Target, dynein light chain (residues cited without a prefix): MSERKAVIKNADMSEEMQQDSVECATQALEKFNIEKDIAAFIKKEFDKKYNPTWHCIVGRNFGSYVTHETKHFIYFYLGQVAILLFKSG

Starting antibody Fv (heavy chain H: and light chain L:, each numbered sequentially): VH: QVQLQQSGPRLVRPSQTLSLTCAISGDSISNDDATWSWIRQSPSRGLEWLGRTSVNRDWLDDYAVSVKSRITVNPDTSRNQFTLQLNSVTPEDTALYYCARESPNYGSIFGYFDYWGQGTLVTVSS VL: QSALTQPASVSGSPGQSITISCTGTSSGVGYFFRVSWYQQHPDKAPKVLLYEVSKRPSGVSSRFSGSKSGNTASLTISGLQAEDQADYHCSSQDLGGREVFGGGTKLTVL

The predicted pose of the binder on its target:
Amino acid sequence: MSERKAVIKNADMSEEMQQDSVECATQALEKFNIEKDIAAFIKKEFDKKYNPTWHCIVGRNFGSYVTHETKHFIYFYLGQVAILLFKSG
Amino acid sequence: QVQLQQSGPRLVRPSQTLSLTCAISGDSISNDDATWSWIRQSPSRGLEWLGRTSVNRDWLDDYAVSVKSRITVNPDTSRNQFTLQLNSVTPEDTALYYCARESPNYGSIFGYFDYWGQGTLVTVSS
Amino acid sequence: QSALTQPASVSGSPGQSITISCTGTSSGVGYFFRVSWYQQHPDKAPKVLLYEVSKRPSGVSSRFSGSKSGNTASLTISGLQAEDQADYHCSSQDLGGREVFGGGTKLTVL
């Protein structure tokens, strides 16, 4: 119950990659407190593992409208943050 | 300046619902930079966070596991206040109850409780 | 029982420095770089002293400082004064964003 940490709101992404997204974000939250540093960590890890170019937005209150490559998009909540991660370019 | 003013009964019978209200002045319950919490304090448990609410980002609403099945925290934008309802109370719910604002620092995902209400001692007597 | 462990009491003499520890008891306690400290005098609400381990809000004396090492955060009060006699609480958040408080430490100024 309290051990479930992520809520996936919208995903066009393989199940393996979704798991990597949540795990990567978890690692980022363990290391960083600032939204932009968390976003940078996640983007850089995904560029390394799944090739450029990934984009990441982290925050508690943001709107977004993006175009992404098929099967390369996830939007999820983790703790008190919303995380948007997608590939475009 | 932000002030939190608490109100509600000080004696509640076992099995009843404890209801407390926290009125906000100097800020808005709809402030996107803040969340609003209830915290209680007892000799046996110390400080214990109970739950939080946010008007515009209800996905931030959450409750402590220990009370999750019995608690509701609701904002009231028309009165600029928020409430605690704790159902089915027992003597173990006897505590000093505080409301508090949690405000994150710029660009940070976490904050601290910067303003607290005056506290309401609630006794649950059997 | 709290996932954050503090000593029940500490004491010191005026002018000395004292340190209060806050130790996480599991990986689920959260992120110690986000530890906050609160001072609470009798019959008063807690007041924040430090956040994010070592940052002070405006109006808090520089006599209060914080640090961490591993799973332990520390609050240090230098130049101890009589009005420092109070209860001190540490707090942190778990990964889900829920708040956790330590059991509290009573500081006695001798």

All structures and binding effects here are computed predictions, not experimental measurements.

## Mutant 1

Q: H:Arg52 rests against Gln80, and H:Pro104 grazes Arg60. Is changing H:arginine 52 to serine and H:proline 104 to alanine favourable for binding?

A: No, it is predicted to be unfavourable, and the starting design remains the baseline. No reliable binding arrangement emerges, so contacts cannot show which edit is responsible.

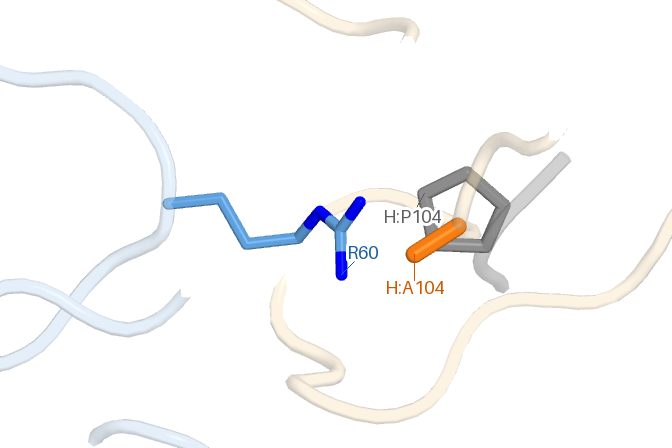
H:proline 104 to alanine near Arg60, with the old side chain gray, the new one orange and the target blue. The close-ups each come from a single predicted structure, whose polar contacts are dashed; the text counts only contacts that most of the models share.

## Mutant 2

Q: H:Ser108 hydrogen-bonds to Asn33, and L:Tyr31 lies against Leu29 and Glu30. How would binding shift with H:serine 108 to arginine and L:tyrosine 31 to isoleucine?

A: It is predicted to strengthen, and both edits enter the baseline. H:Arg108 lies along Asn33 and Ile34, while L:Ile31 makes no lasting contact. Asn33 loses a hydrogen bond to L:Arg34 but gains bonds to the backbone of H:Ile109 and H:Phe110, which may seat that loop better.

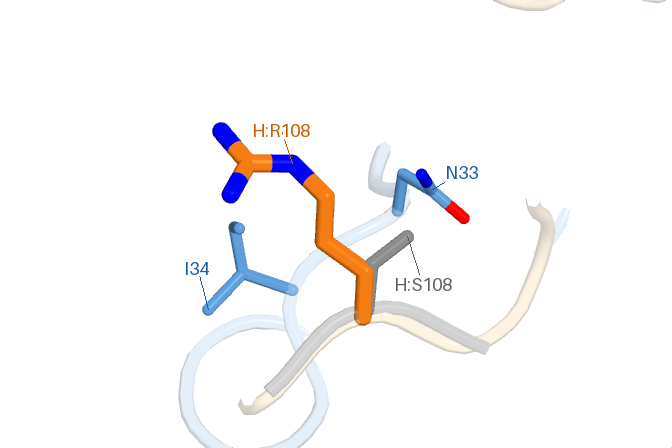
H:serine 108 to arginine, with Asn33 and Ile34.

## Mutant 3

Q: H:Trp59 covers Arg60, Tyr77, Gln80, Val81 and Ala82, and L:Gly96 brushes Gly79. Will H:tryptophan 59 to leucine and L:glycine 96 to serine let the binder engage more strongly?

A: No, less strongly in the model, so the baseline stands. H:Leu59 keeps only Tyr77 and Gln80, and L:Ser96 merely skims the target. Leucine probably cannot replace the broad face of the indole ring.

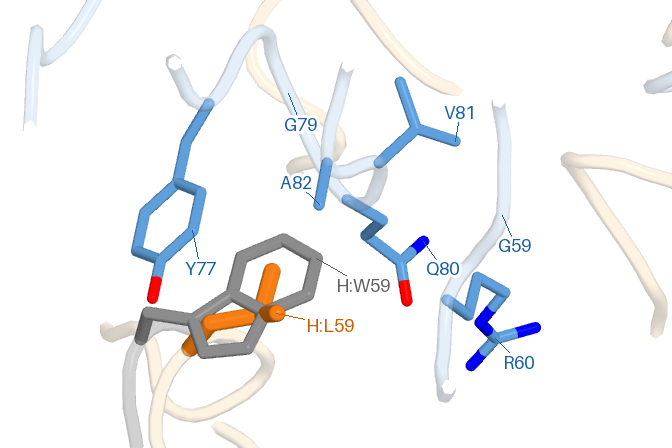
H:tryptophan 59 to leucine, with Arg60, Tyr77 and Gln80.

## Mutant 4

Q: H:Asp32 hydrogen-bonds to Asn61, and H:Thr35 just reaches Arg60 and Gln80. Is changing H:aspartate 32 to arginine and H:threonine 35 to aspartate favourable?

A: The prediction is neutral, and neither edit is kept. H:Asp35 forms a salt bridge with Arg60, but H:Arg32 loses the bond to Asn61. Gain and loss may cancel.

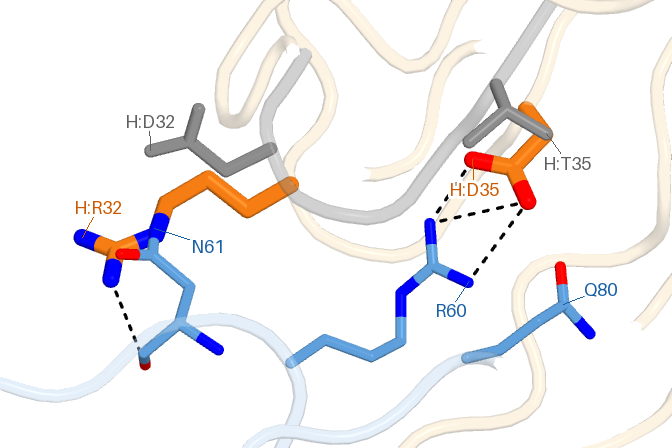
H:aspartate 32 to arginine and H:threonine 35 to aspartate, with Arg60, Asn61 and Gln80.

## Mutant 5

Q: H:Phe110 holds Asn33 through packing and a backbone hydrogen bond, and L:Arg34 bonds to the Leu29 backbone. How would binding shift with H:phenylalanine 110 to alanine and L:arginine 34 to glutamate?

A: It is expected to weaken greatly, and the baseline stays. The model finds no convincing complex. Alanine removes a ring and glutamate cannot donate arginine's hydrogen bond, so either could be responsible.

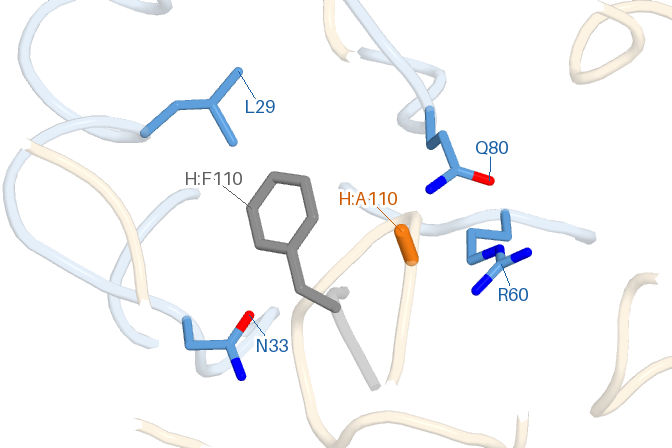
H:phenylalanine 110 to alanine, laid onto the baseline pose, with Leu29, Asn33, Arg60 and Gln80.

## Mutant 6

Q: H:Trp59 spans the patch around Tyr77 and Gln80, and H:Phe110 meets Asn33. Will H:tryptophan 59 to leucine and H:phenylalanine 110 to tryptophan make the binder engage more strongly?

A: No, less strongly by prediction, and both are dropped. H:Trp110 keeps Asn33 and adds Gln80, but H:Leu59 retains only Tyr77. As in mutant 3, the smaller side chain at H:59 is the likely cost.

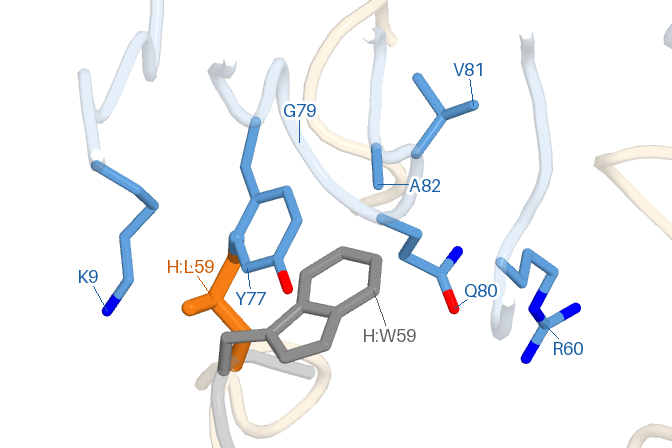
H:tryptophan 59 to leucine, with Lys9, Arg60, Tyr77 and Gln80.

## Mutant 7

Q: H:Ile109 sits against Ile38 and Val81, its backbone bonded to Asn33 and Arg60, and L:Leu95 touches Glu30. Is changing H:isoleucine 109 to valine and L:leucine 95 to isoleucine favourable?

A: Yes, it is modelled as favourable, and both join the baseline. H:Val109 keeps Ile38, Val81 and the backbone pairing with Asn33, and adds Leu29. L:Ile95 moves to Arg4 and Thr26. Either reshaped side chain may fit more comfortably.

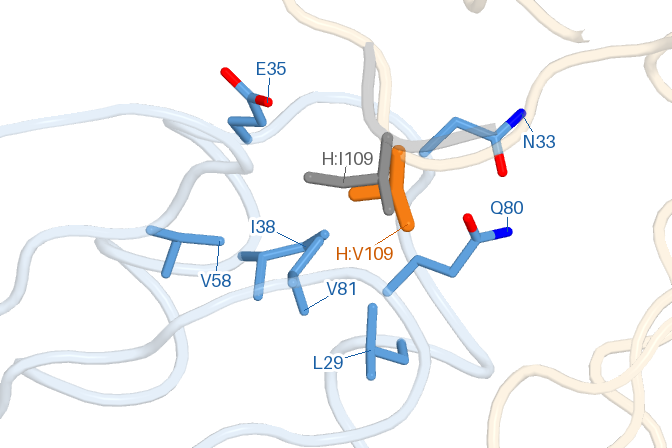
H:isoleucine 109 to valine, with Leu29, Asn33, Ile38 and Val81.

## Mutant 8

Q: H:Val109 nestles among Leu29, Ile38 and Val81. How would binding shift with H:valine 109 to tyrosine?

A: Predicted binding weakens sharply, so valine stays. No dependable pose is found. This hydrophobic site accepts valine or isoleucine but probably lacks room for a ring with a polar tip.

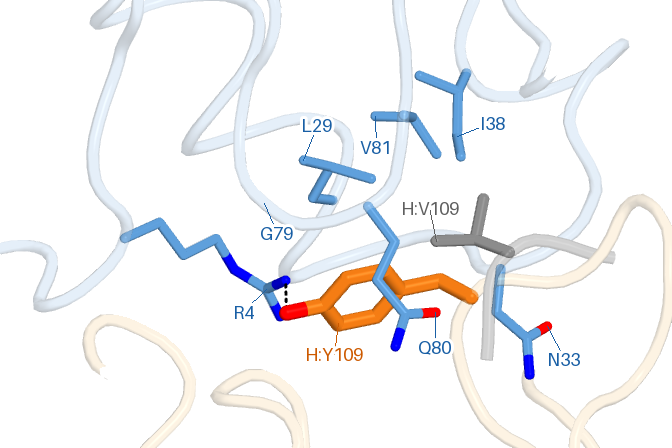
H:valine 109 to tyrosine, with Leu29, Asn33, Ile38 and Val81.

## Mutant 9

Q: H:Arg52 leans on Gln80, and H:Arg108 lightly contacts Asn33, Ile34 and Glu35. Will H:arginine 52 to lysine and H:arginine 108 to asparagine strengthen engagement?

A: No, computed binding is far weaker, and the baseline holds. The binder docks differently, with H:Asn108 beside Arg60 and Asn61 and H:Lys52 scarcely reaching Gln80. One or both arginines may help set its orientation.

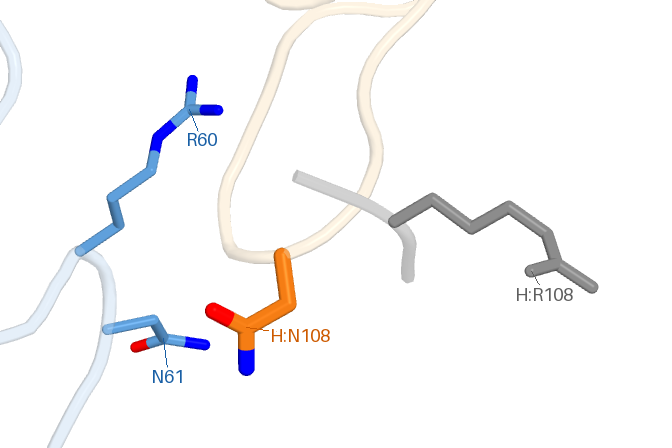
H:arginine 108 to asparagine, with the old binder laid onto the new pose beside Arg60 and Asn61.

## Mutant 10

Q: H:Trp59 covers the Tyr77 patch, and L:Arg98 forms a salt bridge with Glu3. Is changing H:tryptophan 59 to serine and L:arginine 98 to lysine favourable?

A: No, the prediction is unfavourable, and neither is kept. H:Ser59 only grazes Tyr77, and L:Lys98 loses the bridge despite keeping the charge. Both losses plausibly contribute.

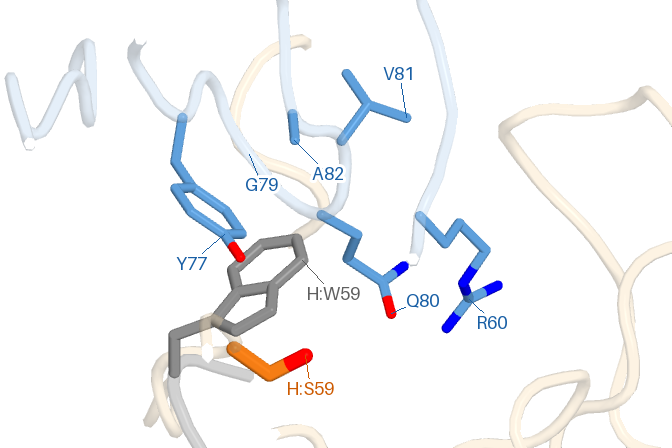
H:tryptophan 59 to serine, with Arg60, Tyr77 and Gln80.

## Mutant 11

Q: H:Arg108 brushes Asn33, Ile34 and Glu35, while L:Gly30 has no stable target contact. How would binding shift with H:arginine 108 to serine and L:glycine 30 to threonine?

A: It is predicted to weaken greatly, leaving the baseline unchanged. There is no trustworthy pose to explain why. The starting design docked with H:Ser108, so one possibility is that the light-chain loop needs glycine's backbone freedom.

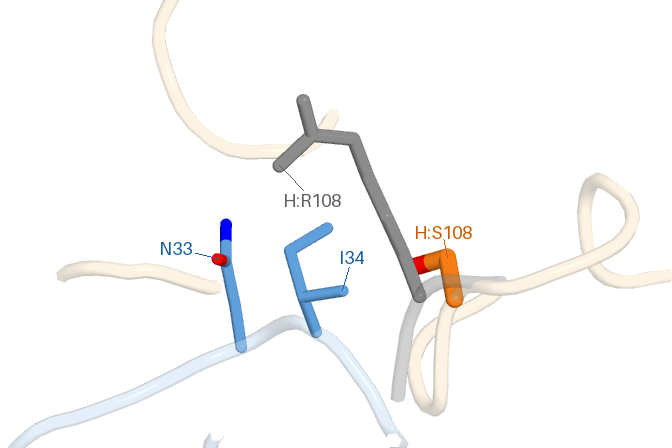
H:arginine 108 to serine, with Asn33 and Ile34.

## Mutant 12

Q: Neither H:Ser54 nor H:Asn105 consistently touches the target. Will H:serine 54 to glutamine and H:asparagine 105 to glutamate let the binder engage more strongly?

A: Yes, more strongly in the model, and both enter the baseline. Neither new residue makes a lasting contact, but the binder shifts, taking H:Trp59 from Arg60 and Gln80 to Val7 and Lys9. The effect may be indirect, as the contacts do not explain it.

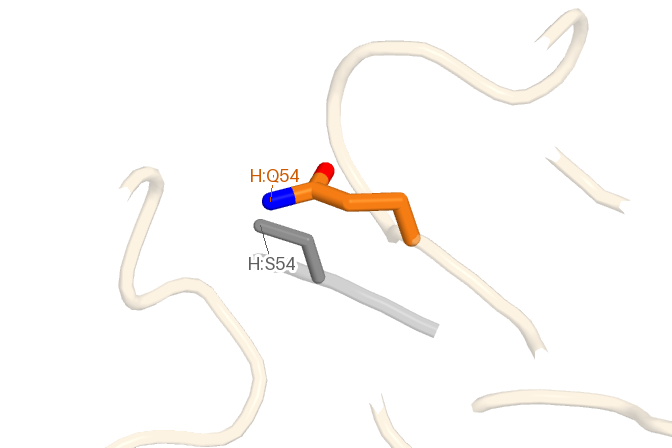
H:serine 54 to glutamine, with no target residue close enough to draw.

## Mutant 13

Q: H:Thr35 skims Arg60 and Gln80, and L:Phe33 lies across Glu30, Lys31, Phe32 and Asn33. Is changing H:threonine 35 to aspartate and L:phenylalanine 33 to tyrosine favourable?

A: No, it is computed to be unfavourable, and both are dropped. H:Asp35 forms a salt bridge with Arg60 and a hydrogen bond to Gln80, but L:Tyr33 keeps only Glu30 and Lys31. Lost packing, or the cost of stripping water from aspartate, may outweigh the new bonds.

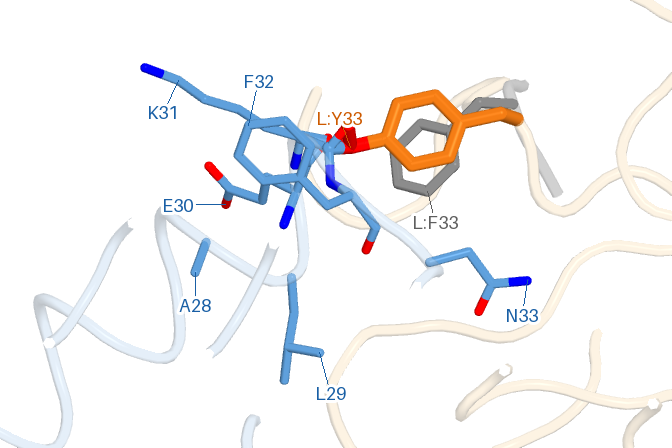
L:phenylalanine 33 to tyrosine, with Glu30, Lys31, Phe32 and Asn33.

## Mutant 14

Q: H:Gly111 just reaches Arg60, and L:Gly30 has no regular partner on the target. How would binding shift with H:glycine 111 to aspartate and L:glycine 30 to histidine?

A: It is expected to weaken sharply, so the baseline stands. H:Asp111 gains a salt bridge to Arg60 while H:Glu102 loses its own. The bridge is merely exchanged, and replacing either glycine may strain a loop.

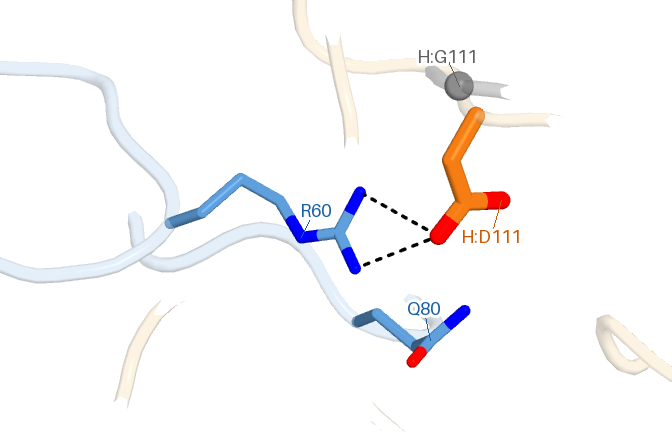
H:glycine 111 to aspartate, with Arg60 and Gln80.

## Mutant 15

Q: L:Gly97 makes only glancing contact with Gln80. Will L:glycine 97 to tyrosine let the binder engage more strongly?

A: Yes, more strongly by prediction, and the edit joins the baseline. L:Tyr97 settles against Leu29, Leu78 and Gly79. Its ring probably covers a largely nonpolar surface that glycine leaves open.

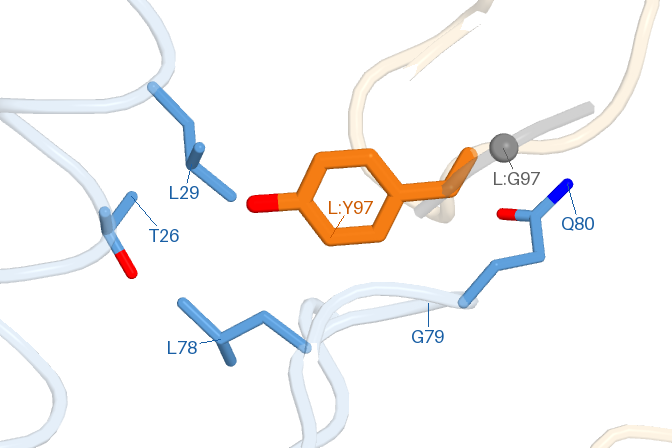
L:glycine 97 to tyrosine, with Leu29, Leu78, Gly79 and Gln80.

## Mutant 16

Q: H:Val109 fits against Asn33, Ile38, Gly59 and Val81, and L:Tyr97 against Leu29, Leu78 and Gly79. Is changing H:valine 109 to isoleucine and L:tyrosine 97 to glycine favourable?

A: No, it is modelled as unfavourable, and the baseline is retained. The pose shifts, with H:Ile109 keeping Asn33, Ile38 and Val81 and L:Gly97 only brushing Gly79 and Gln80. Given mutant 15, losing the tyrosine is the likelier cause.

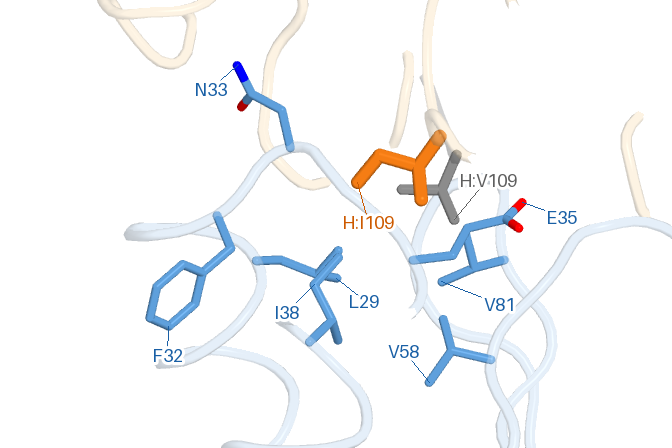
H:valine 109 to isoleucine, with Leu29, Asn33, Ile38 and Val81.

## Mutant 17

Q: H:Arg52 now only grazes Gln80. How would binding shift with H:arginine 52 to serine?

A: It is predicted to weaken, so arginine stays. H:Ser52 makes no lasting contact, and H:Arg57 trades its hydrogen bonds with Asn61 and Tyr77 for the Arg60 backbone. H:Arg52 may matter by positioning its neighbours.

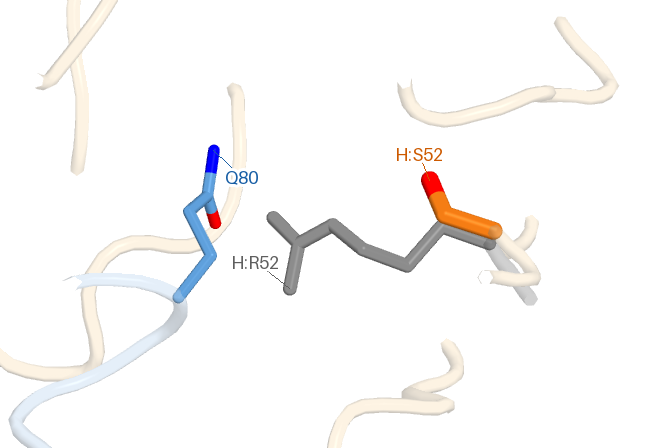
H:arginine 52 to serine, with Gln80.

## What the predictions favour

The best design is mutant 15, with a confidently modelled interface and much better predicted binding than the start. It carries H:Gln54, H:Glu105, H:Arg108, H:Val109, L:Ile31, L:Ile95 and L:Tyr97.

Final sequence: VH: QVQLQQSGPRLVRPSQTLSLTCAISGDSISNDDATWSWIRQSPSRGLEWLGRTQVNRDWLDDYAVSVKSRITVNPDTSRNQFTLQLNSVTPEDTALYYCARESPEYGRVFGYFDYWGQGTLVTVSS VL: QSALTQPASVSGSPGQSITISCTGTSSGVGIFFRVSWYQQHPDKAPKVLLYEVSKRPSGVSSRFSGSKSGNTASLTISGLQAEDQADYHCSSQDIGYREVFGGGTKLTVL

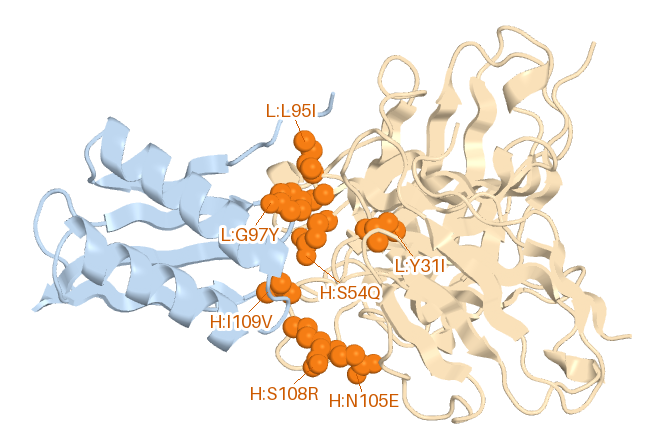
The final complex, with the target pale blue, the binder pale orange and side chains that differ from the start as orange spheres.

The predictions favour a heavy-chain loop whose backbone, at H:107 to H:110, hydrogen-bonds to Asn33 and Glu35. Within it, H:109 suits a compact branched hydrophobe against Ile38 and Val81, flanked by arginine at H:108 and an aromatic ring at H:110. L:Phe33, L:Arg34 and L:Glu52 surround Asn33 as well.

Large rings are favoured where there is surface to cover: tryptophan at H:59 against Tyr77, and tyrosine at L:97 against Leu29 and Leu78. Arginine is preferred at H:52 despite its slight contact, while H:Arg57 bonds to Asn61 and Tyr77 and H:Glu102 pairs with Arg60.

The predictions argue against tyrosine at H:109 and serine at H:52. Paired edits also caution, less conclusively, against shrinking H:59 or H:110, reversing the charge of L:Arg34, or replacing L:Gly30. Extra aspartates near Arg60 form salt bridges, but no mutant carrying one improves predicted binding.